The starting design is an 86-residue minibinder aimed at a bacterial ParE-like toxin domain-containing protein. Every structure here is computed, as is every judgment that a swap raises, lowers or preserves binding; nothing is measured.

Target sequence: MKSETTEKFRLLFAAAPKDCQIRIRGAYRLWKKNPLHPSLRFKKVHPCLPIYSARVDLDWRAVGILEESTLIWFWVGPHQQYEALLKLLLNR

Starting design: QDEEEREELFRAFQRRFRRLARRYSGFSSRGRSRGHSHRSRRRASLLSRFFILARRVIEEVDPEMAREFLEILLDMFEVMLRRIAQ

Backbone model:
Amino acid sequence: MKSETTEKFRLLFAAAPKDCQIRIRGAYRLWKKNPLHPSLRFKKVHPCLPIYSARVDLDWRAVGILEESTLIWFWVGPHQQYEALLKLLLNR
Amino acid sequence: QDEEEREELFRAFQRRFRRLARRYSGFSSRGRSRGHSHRSRRRASLLSRFFILARRVIEEVDPEMAREFLEILLDMFEVMLRRIAQ
Repeated sequence: MKSETTEKFRLLFAAAPKDCQIRIRGAYRLWKKNPLHPSLRFKKVHPCLPIYSARVDLDWRAVGILEESTLIWFWVGPHQQYEALLKLLLNR
Repeated sequence: QDEEEREELFRAFQRRFRRLARRYSGFSSRGRSRGHSHRSRRRASLLSRFFILARRVIEEVDPEMAREFLEILLDMFEVMLRRIAQ
């Protein structure tokens, strides 16, 4: 599966703590090798929109949108903000 | 004060939202009538959905987070518009 990042994703990555940046890079490499790896919990998170999430670590998540066969990563951040984003997207 | 910040955020969102909608309007492509009709309906639905989501962000999300979420919505909107244009 191909992947790209948005400018927003790259800004969020750069603003993340250094140890988080290392784990985000690690999760990204793992995802490119095996997106089905259990530690990633890679899954579609919206019933209609092609929005996917992956687990970076206990406290951090990444979110992307699938365009054809390319996953475009547009957000990465703390789990609490991820939950707030999903709540809005799922109309909950 | 929060009201003014929310209004500013919404106006900034609207400017970028309209710019993206114009960029992917399909005017420069010589569309086909049958395919064009389906694209138009999907596009209209997408515009409405994202506008509603943005209104909810403005009203329901803390202003500090709202700016980030609106930028997220704009990124998602652009990706979805490109899919329809293809």

The binder sits on the target through its third and fourth helices. On helix 3, L53 and V57 meet target L89 and L88, while R56 hydrogen-bonds to target N91. On helix 4, F69 rests against target A84, L85 and L88, and I72, M76, V79 and M80 cover a hydrophobic surface that includes target I51, I65, I72 and F74. Binder E71 and R82 form salt bridges with target K8 and E67.

Each mutant is built from, and compared with, the current lead, initially the starting design. All swaps are in the binder.

## Mutant 1: I72M and L73H

Is the I72M, L73H mutant predicted to be the better binder?

Prediction: No, it is worse. Binder I72 lies against target F74, W75 and L85, while L73 only grazes target L89. The mutant cannot be placed reliably, so its contacts are unknown. A polar histidine may be unwelcome beside this hydrophobic surface, but the longer methionine could also be responsible.

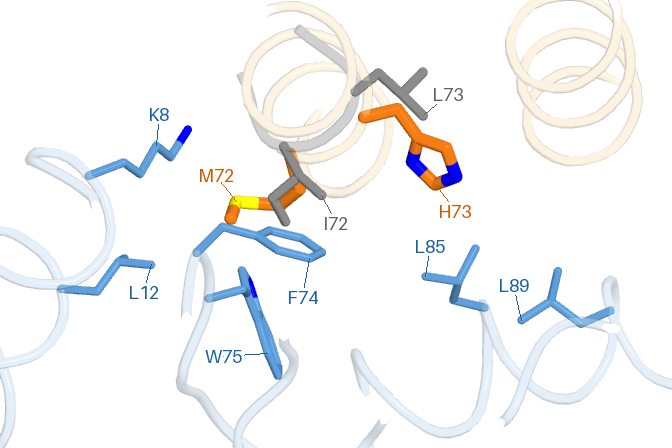
I72M and L73H near target F74, W75, L85 and L89, with old side chains gray, new ones orange and target residues blue. Here and below, any dashes link polar atoms that lie close in one sampled model; some don't hold up in repeat predictions, and the text doesn't count them.

## Mutant 2: F69Q and D75Y

How does the F69Q, D75Y mutant compare with the current lead in affinity?

Prediction: It falls short. Binder F69 covers target A84, L85 and L88, and D75 touches target T6. No dependable complex emerges for the mutant. Glutamine would put a polar amide on a nonpolar patch, and tyrosine adds considerable bulk; either could cost binding.

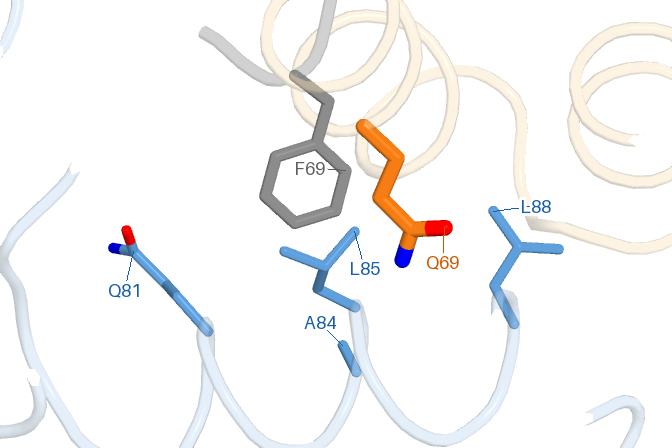
F69Q beside target Q81, A84, L85 and L88.

## Mutant 3: R83S

Does R83S compromise binding relative to the current lead?

Prediction: No, it matches it. Binder R83 hydrogen-bonds to the backbone of target L66, whereas serine only brushes target E67. Elsewhere, binder R56 gains contact with target L88. The lost bond seems to be worth little, perhaps because water can replace it. The starting design remains the lead.

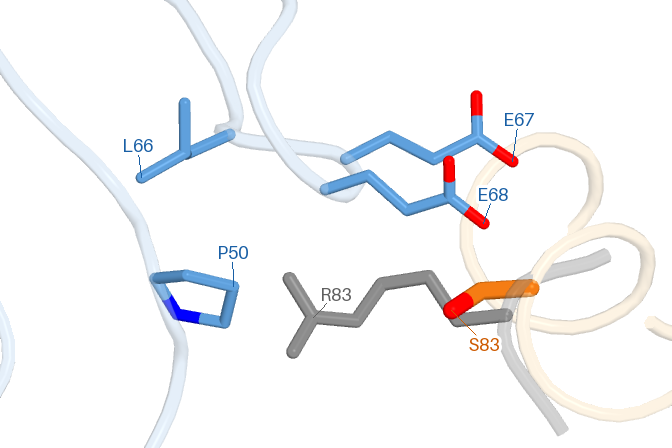
R83S near target P50, L66 and E67.

## Mutant 4: I72T and V79I

Do I72T and V79I together weaken or strengthen the binder's grip?

Prediction: They strengthen it. Binder T72 keeps isoleucine's contacts with target F74 and W75 but leaves L85. Binder I79 stays on target I65 and I72 and lets go of E67. Binder R56 and E68 also gain contact with target L88 and L12, respectively. Isoleucine's extra carbon may fill the hydrophobic surface better, while threonine keeps a branched shape in less space, but neither swap is tested alone. Both carry forward into the new lead.

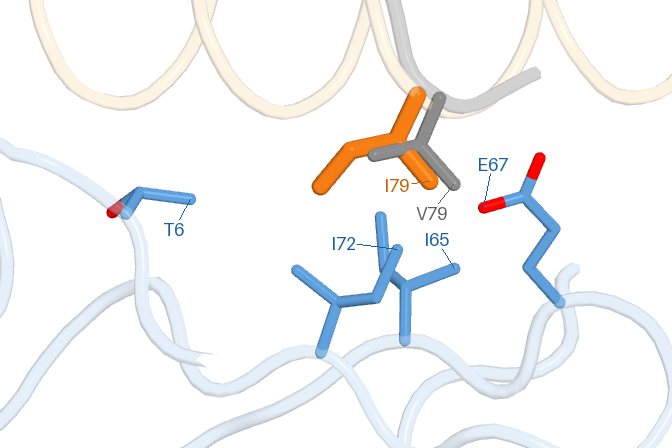
V79I among target I65, E67 and I72.

## Mutant 5: F69M

Is the F69M mutant predicted to bind better than the current lead?

Prediction: No, it binds worse. In this lead, binder F69 touches target A84 and L85; methionine touches A84 and L88. Neighboring binder E68 loses its contact with target L12 and its hydrogen bond to W75. In this setting, the ring may help seat that end of helix 4.

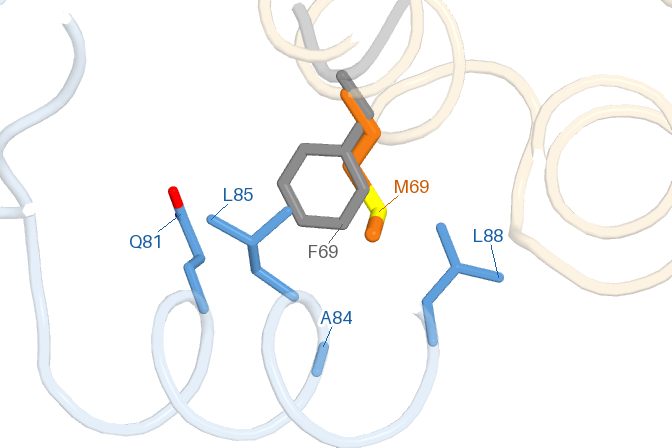
F69M against target A84, L85 and L88.

## Mutant 6: V57K and F69L

Where does the V57K, F69L mutant stand against the current lead in affinity?

Prediction: It falls below it. Binder V57 rests on target L88, and F69 on A84 and L85. The mutant's placement is uncertain. Lysine brings a charge to a hydrophobic contact and leucine is smaller than the ring it replaces, so both are plausible causes.

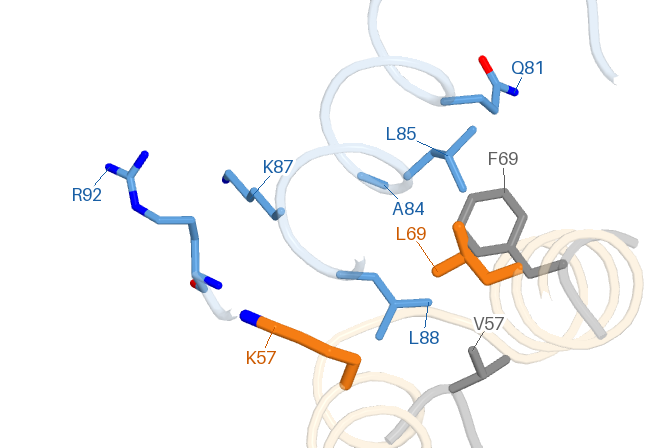
V57K and F69L near target A84, L85 and L88.

## Mutant 7: E68L

Does E68L compromise binding?

Prediction: No, it is comparable to the current lead. Binder E68 lies against target K8 and L12 and hydrogen-bonds to W75. Leucine cannot make that bond and only skims target K8, L12 and Q81. The contacts do not explain why this costs so little. The swap is not kept.

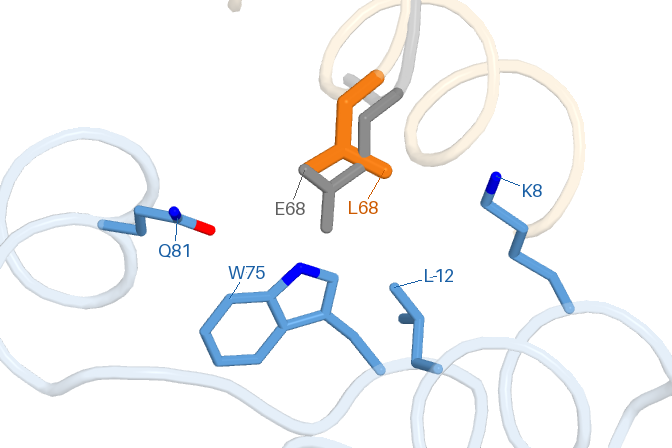
E68L near target K8, L12, W75 and Q81.

## Mutant 8: E71Q

Does E71Q loosen or tighten the binder's hold?

Prediction: It loosens it. Binder E71 lies against target K8, which glutamine hardly reaches, and binder E68 loses contact with target L12. Glutamine has nearly the same shape as glutamate but no charge, which suggests that attraction to the lysine matters here.

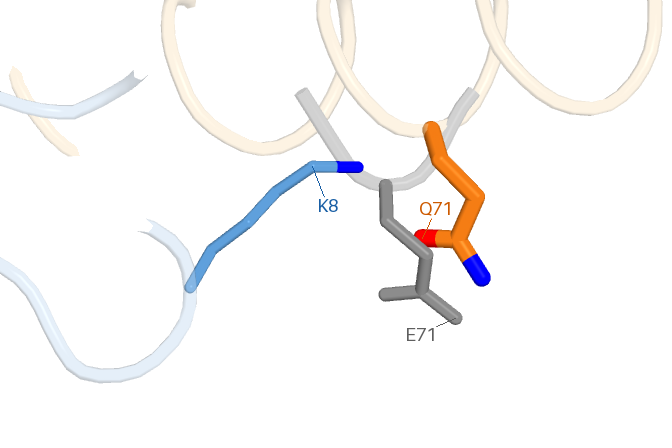
E71Q beside target K8.

## Mutant 9: R56N and D75W

Is the R56N, D75W mutant predicted to be the better binder?

Prediction: No, it is far worse. Binder R56 lies along target L88 and N91, hydrogen-bonding to N91 and to the backbone of L88 and R92. Binder D75 hydrogen-bonds to target T6. The mutant has no trustworthy bound structure. Asparagine is probably too short to replace arginine's bonds, and tryptophan may crowd T6.

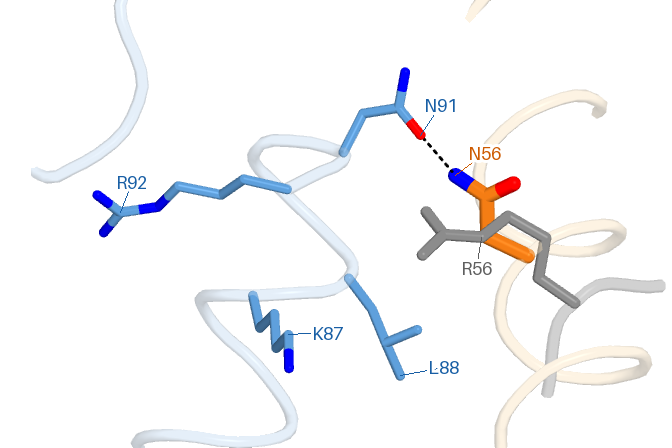
R56N near target L88, N91 and R92.

## Mutant 10: R56Q

How does R56Q compare with the current lead in affinity?

Prediction: It falls short. This swap isolates the binder arginine that bonds to target L88, N91 and R92, and the resulting complex is poorly defined. Glutamine can donate hydrogen bonds, but it lacks the reach and positive charge that probably suit arginine to the end of this target helix.

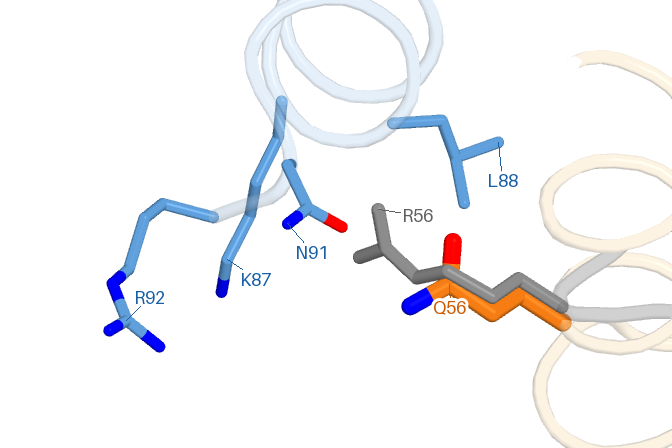
R56Q near target L88, N91 and R92.

## Mutant 11: R56L

Does R56L compromise binding relative to the current lead?

Prediction: Yes, it does. Leucine could in principle mimic the nonpolar stem of binder R56 against target L88, but its side chain forms no hydrogen bonds. The mutant cannot be positioned with confidence. Hydrophobic contact alone appears insufficient here.

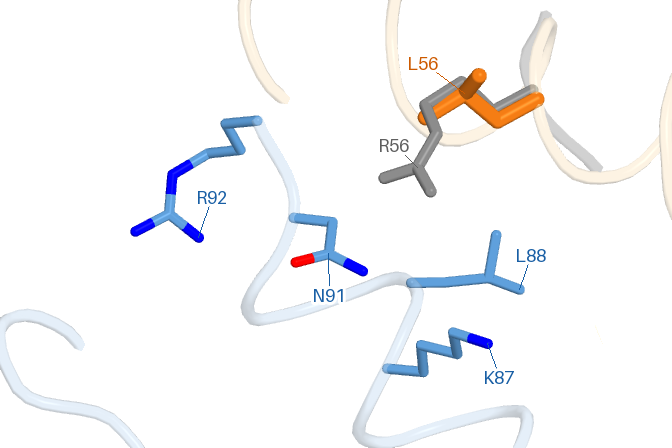
R56L near target L88, N91 and R92.

## Mutant 12: R56M and E71T

Do R56M and E71T weaken or strengthen the grip?

Prediction: They weaken it greatly. How the mutant would sit is unresolved. Methionine is long, but lacks the donors that binder R56 offers target L88, N91 and R92. Threonine removes the negative charge beside target K8. Both positions have suffered from single swaps, so both may contribute.

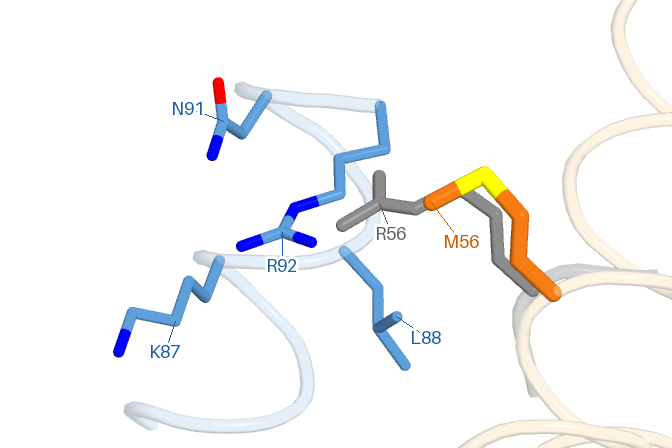
R56M near target L88, N91 and R92.

## Mutant 13: F69Y and E71R

Is the F69Y, E71R mutant predicted to bind better?

Prediction: No, it binds worse. Binder Y69 shifts from target A84 and L85 to L88, and R71 makes only glancing contact with target K8. Binder E68 trades target L12 and W75 for a salt bridge with K8. Binder M65 leaves target Q81, while I79 gains target F74. Like charges at binder R71 and target K8 may repel, although tyrosine's hydroxyl could also disturb the fit.

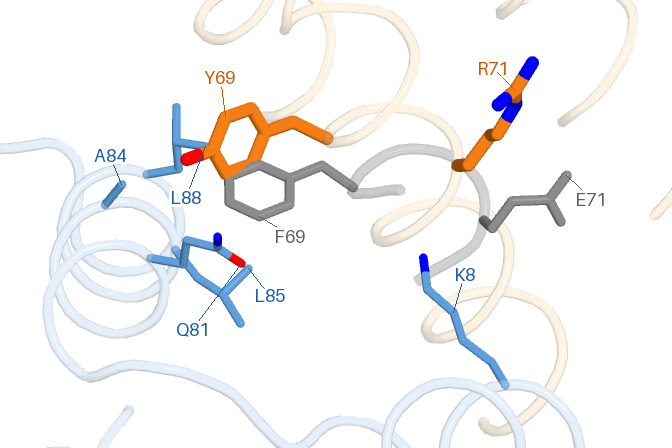
F69Y and E71R with target K8, A84, L85 and L88.

## Mutant 14: R56D and R82F

How does the affinity of the R56D, R82F mutant compare with the current lead's?

Prediction: It falls far short, and its binding arrangement is uncertain. Aspartate would face the target backbone oxygens that binder R56 bonds to, with a negative charge and no hydrogen to donate. Phenylalanine cannot keep the salt bridge between binder R82 and target E67. Their separate costs are unknown.

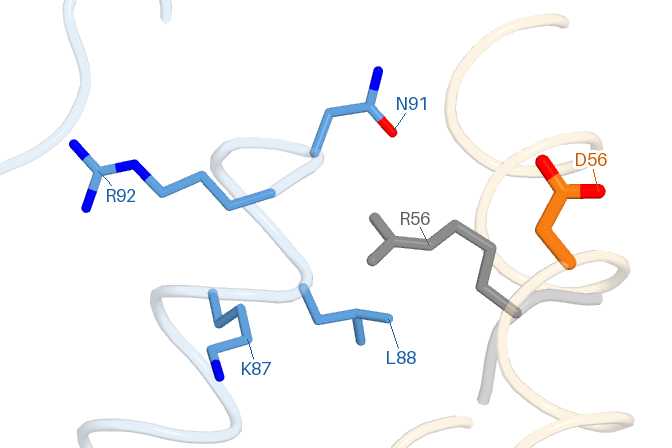
R56D near target L88, N91 and R92, with the mutant laid onto the earlier design's pose.

## Mutant 15: F69M and M80L

Do F69M and M80L together compromise binding?

Prediction: No, they improve it. Binder M80 touches only target L49 in this lead, whereas leucine also reaches P50 and I65. Binder M69 again exchanges target L85 for L88. Binder E68 gains a salt bridge with target K8, D75 meets that same lysine, and L73 meets target L88. Meanwhile binder M65 leaves target Q81, and R56 loses its bond to the L88 backbone and its packing against N91.

F69M alone is predicted to weaken this same lead, so M80L probably drives the gain by covering more of the hydrophobic patch, though the swaps may cooperate. Both enter the new lead.

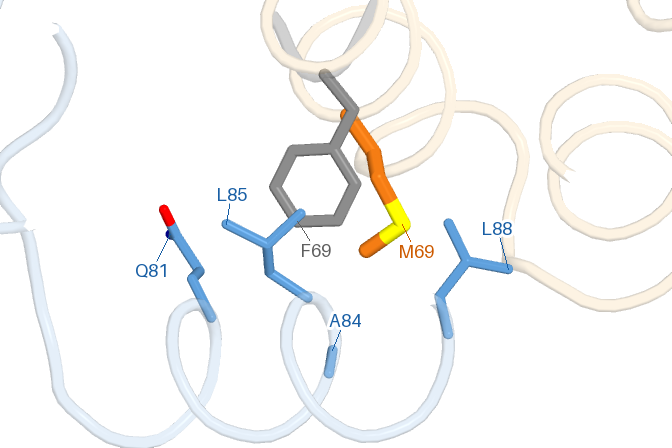
F69M beside target A84, L85 and L88.

## Mutant 16: E71W and R83Y

Do E71W and R83Y weaken or strengthen the binder's hold?

Prediction: They weaken it severely. In this lead, binder E71 forms a salt bridge with target K8, and R83 rests on target P50. No reliable placement is found for the mutant. Losing the charge pair is a likely cause, but tyrosine's share cannot be separated.

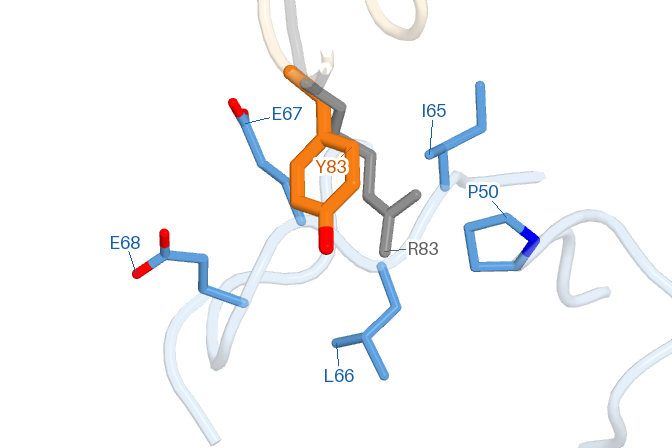
R83Y near target P50, L66 and E67.

## Mutant 17: D75V

Is the D75V mutant predicted to be the better binder?

Prediction: Yes, it is better. Binder D75 touches target K8, while valine touches both T6 and K8. Binder R49 also picks up contact with target L49. Removing an acid near a lysine might seem costly, but this aspartate forms no salt bridge. A compact nonpolar group probably suits the threonine's methyl and the lysine's carbon chain better. D75V joins the lead.

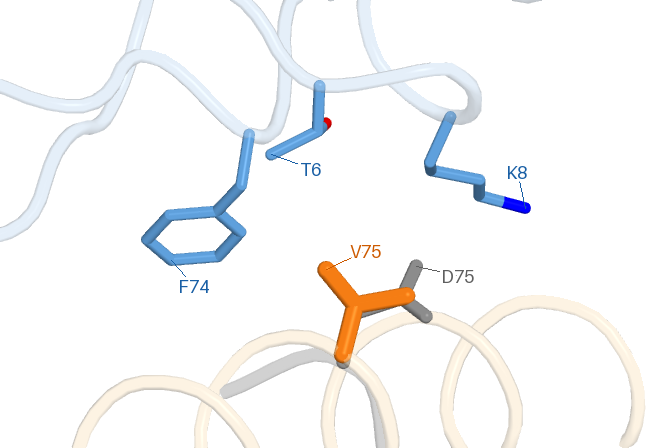
D75V with target T6, K8 and F74.

## Mutant 18: E71W and L80W

How does the E71W, L80W mutant compare with the current lead in affinity?

Prediction: It falls far below it. Binder L80 sits against target L49, P50 and I65, while E71 now only grazes target K8. The mutant's complex is too uncertain to read. Tryptophan may be too large at position 80, but E71W also appears in mutant 16 and could account for both losses.

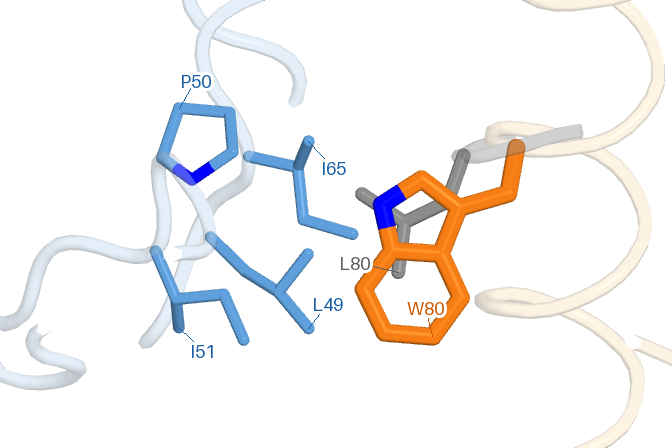
L80W near target L49, P50, I51 and I65.

## Mutant 19: L80F and R83S

Do L80F and R83S compromise binding relative to the current lead?

Prediction: No, they are an improvement. Binder F80 keeps leucine's contacts with target L49, P50 and I65 and adds I51. Binder S83 retains contact with target E67 but gives up arginine's contact with P50 and its bond to the L66 backbone. Binder R56 recovers its bond to the target L88 backbone. R83S alone is predicted to change little in the starting design, so the ring's fuller coverage is the likelier cause, though that comparison uses a different background. Both swaps are kept.

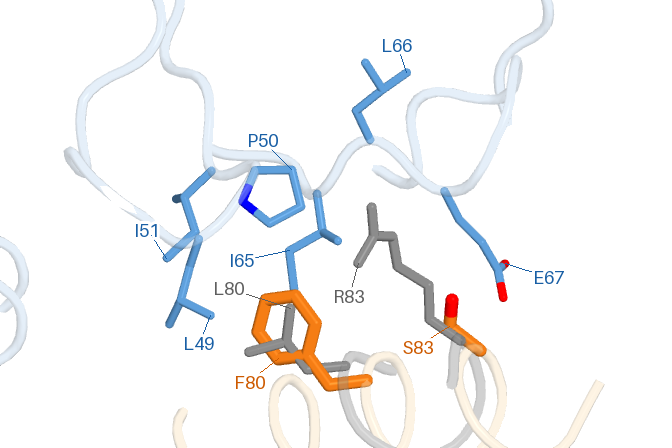
L80F and R83S with target L49, P50, I51, I65, L66 and E67.

## The overall best design

Mutant 19 carries F69M, I72T, D75V, V79I, M80F and R83S relative to the start. It is predicted to bind far better than the starting design, and its interface is modelled with confidence.

Final design: QDEEEREELFRAFQRRFRRLARRYSGFSSRGRSRGHSHRSRRRASLLSRFFILARRVIEEVDPEMAREMLETLLVMFEIFLRSIAQ

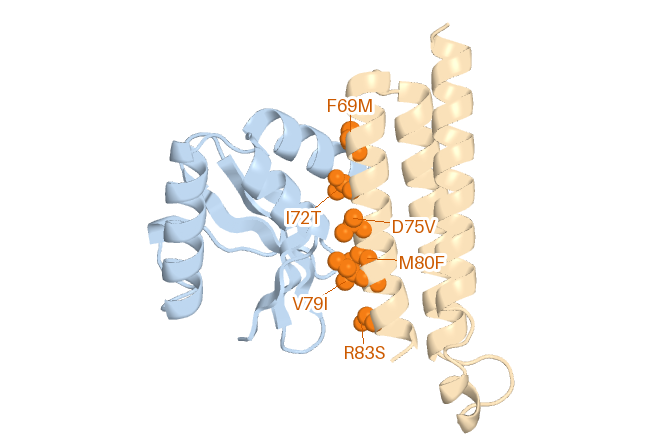
The whole final complex, with the target pale blue, the binder pale orange and side chains that differ from the start as orange spheres.

## What this target wants

The predictions favor a largely hydrophobic face on helix 4. Binder M76, never varied, spans target I51, I65, F74 and L89. Beside it, the improved designs place isoleucine at 79, on target I65 and I72, and leucine or phenylalanine at 80, on the patch around target P50. Compact side chains appear to suit binder 72 and 75: threonine against target F74 and L85, and valine against T6 and K8. Binder L53, V57, M69 and L73 gather around target L88, although methionine at 69 is favored only in company with M80L.

Among polar residues, the predictions favor arginine at binder 56, bonding to target N91 and the L88 backbone, and glutamate at 71, facing target K8. Binder 68 and 83 seem more forgiving, tolerating leucine and serine, respectively.

The changes to avoid are replacing R56 and neutralizing or reversing the charge of E71, since every such mutant is predicted to bind worse. Large aromatics at 71 or 75, tryptophan at 80 and polar residues at 57, 69 or 73 also warrant caution, though each appears only alongside another swap.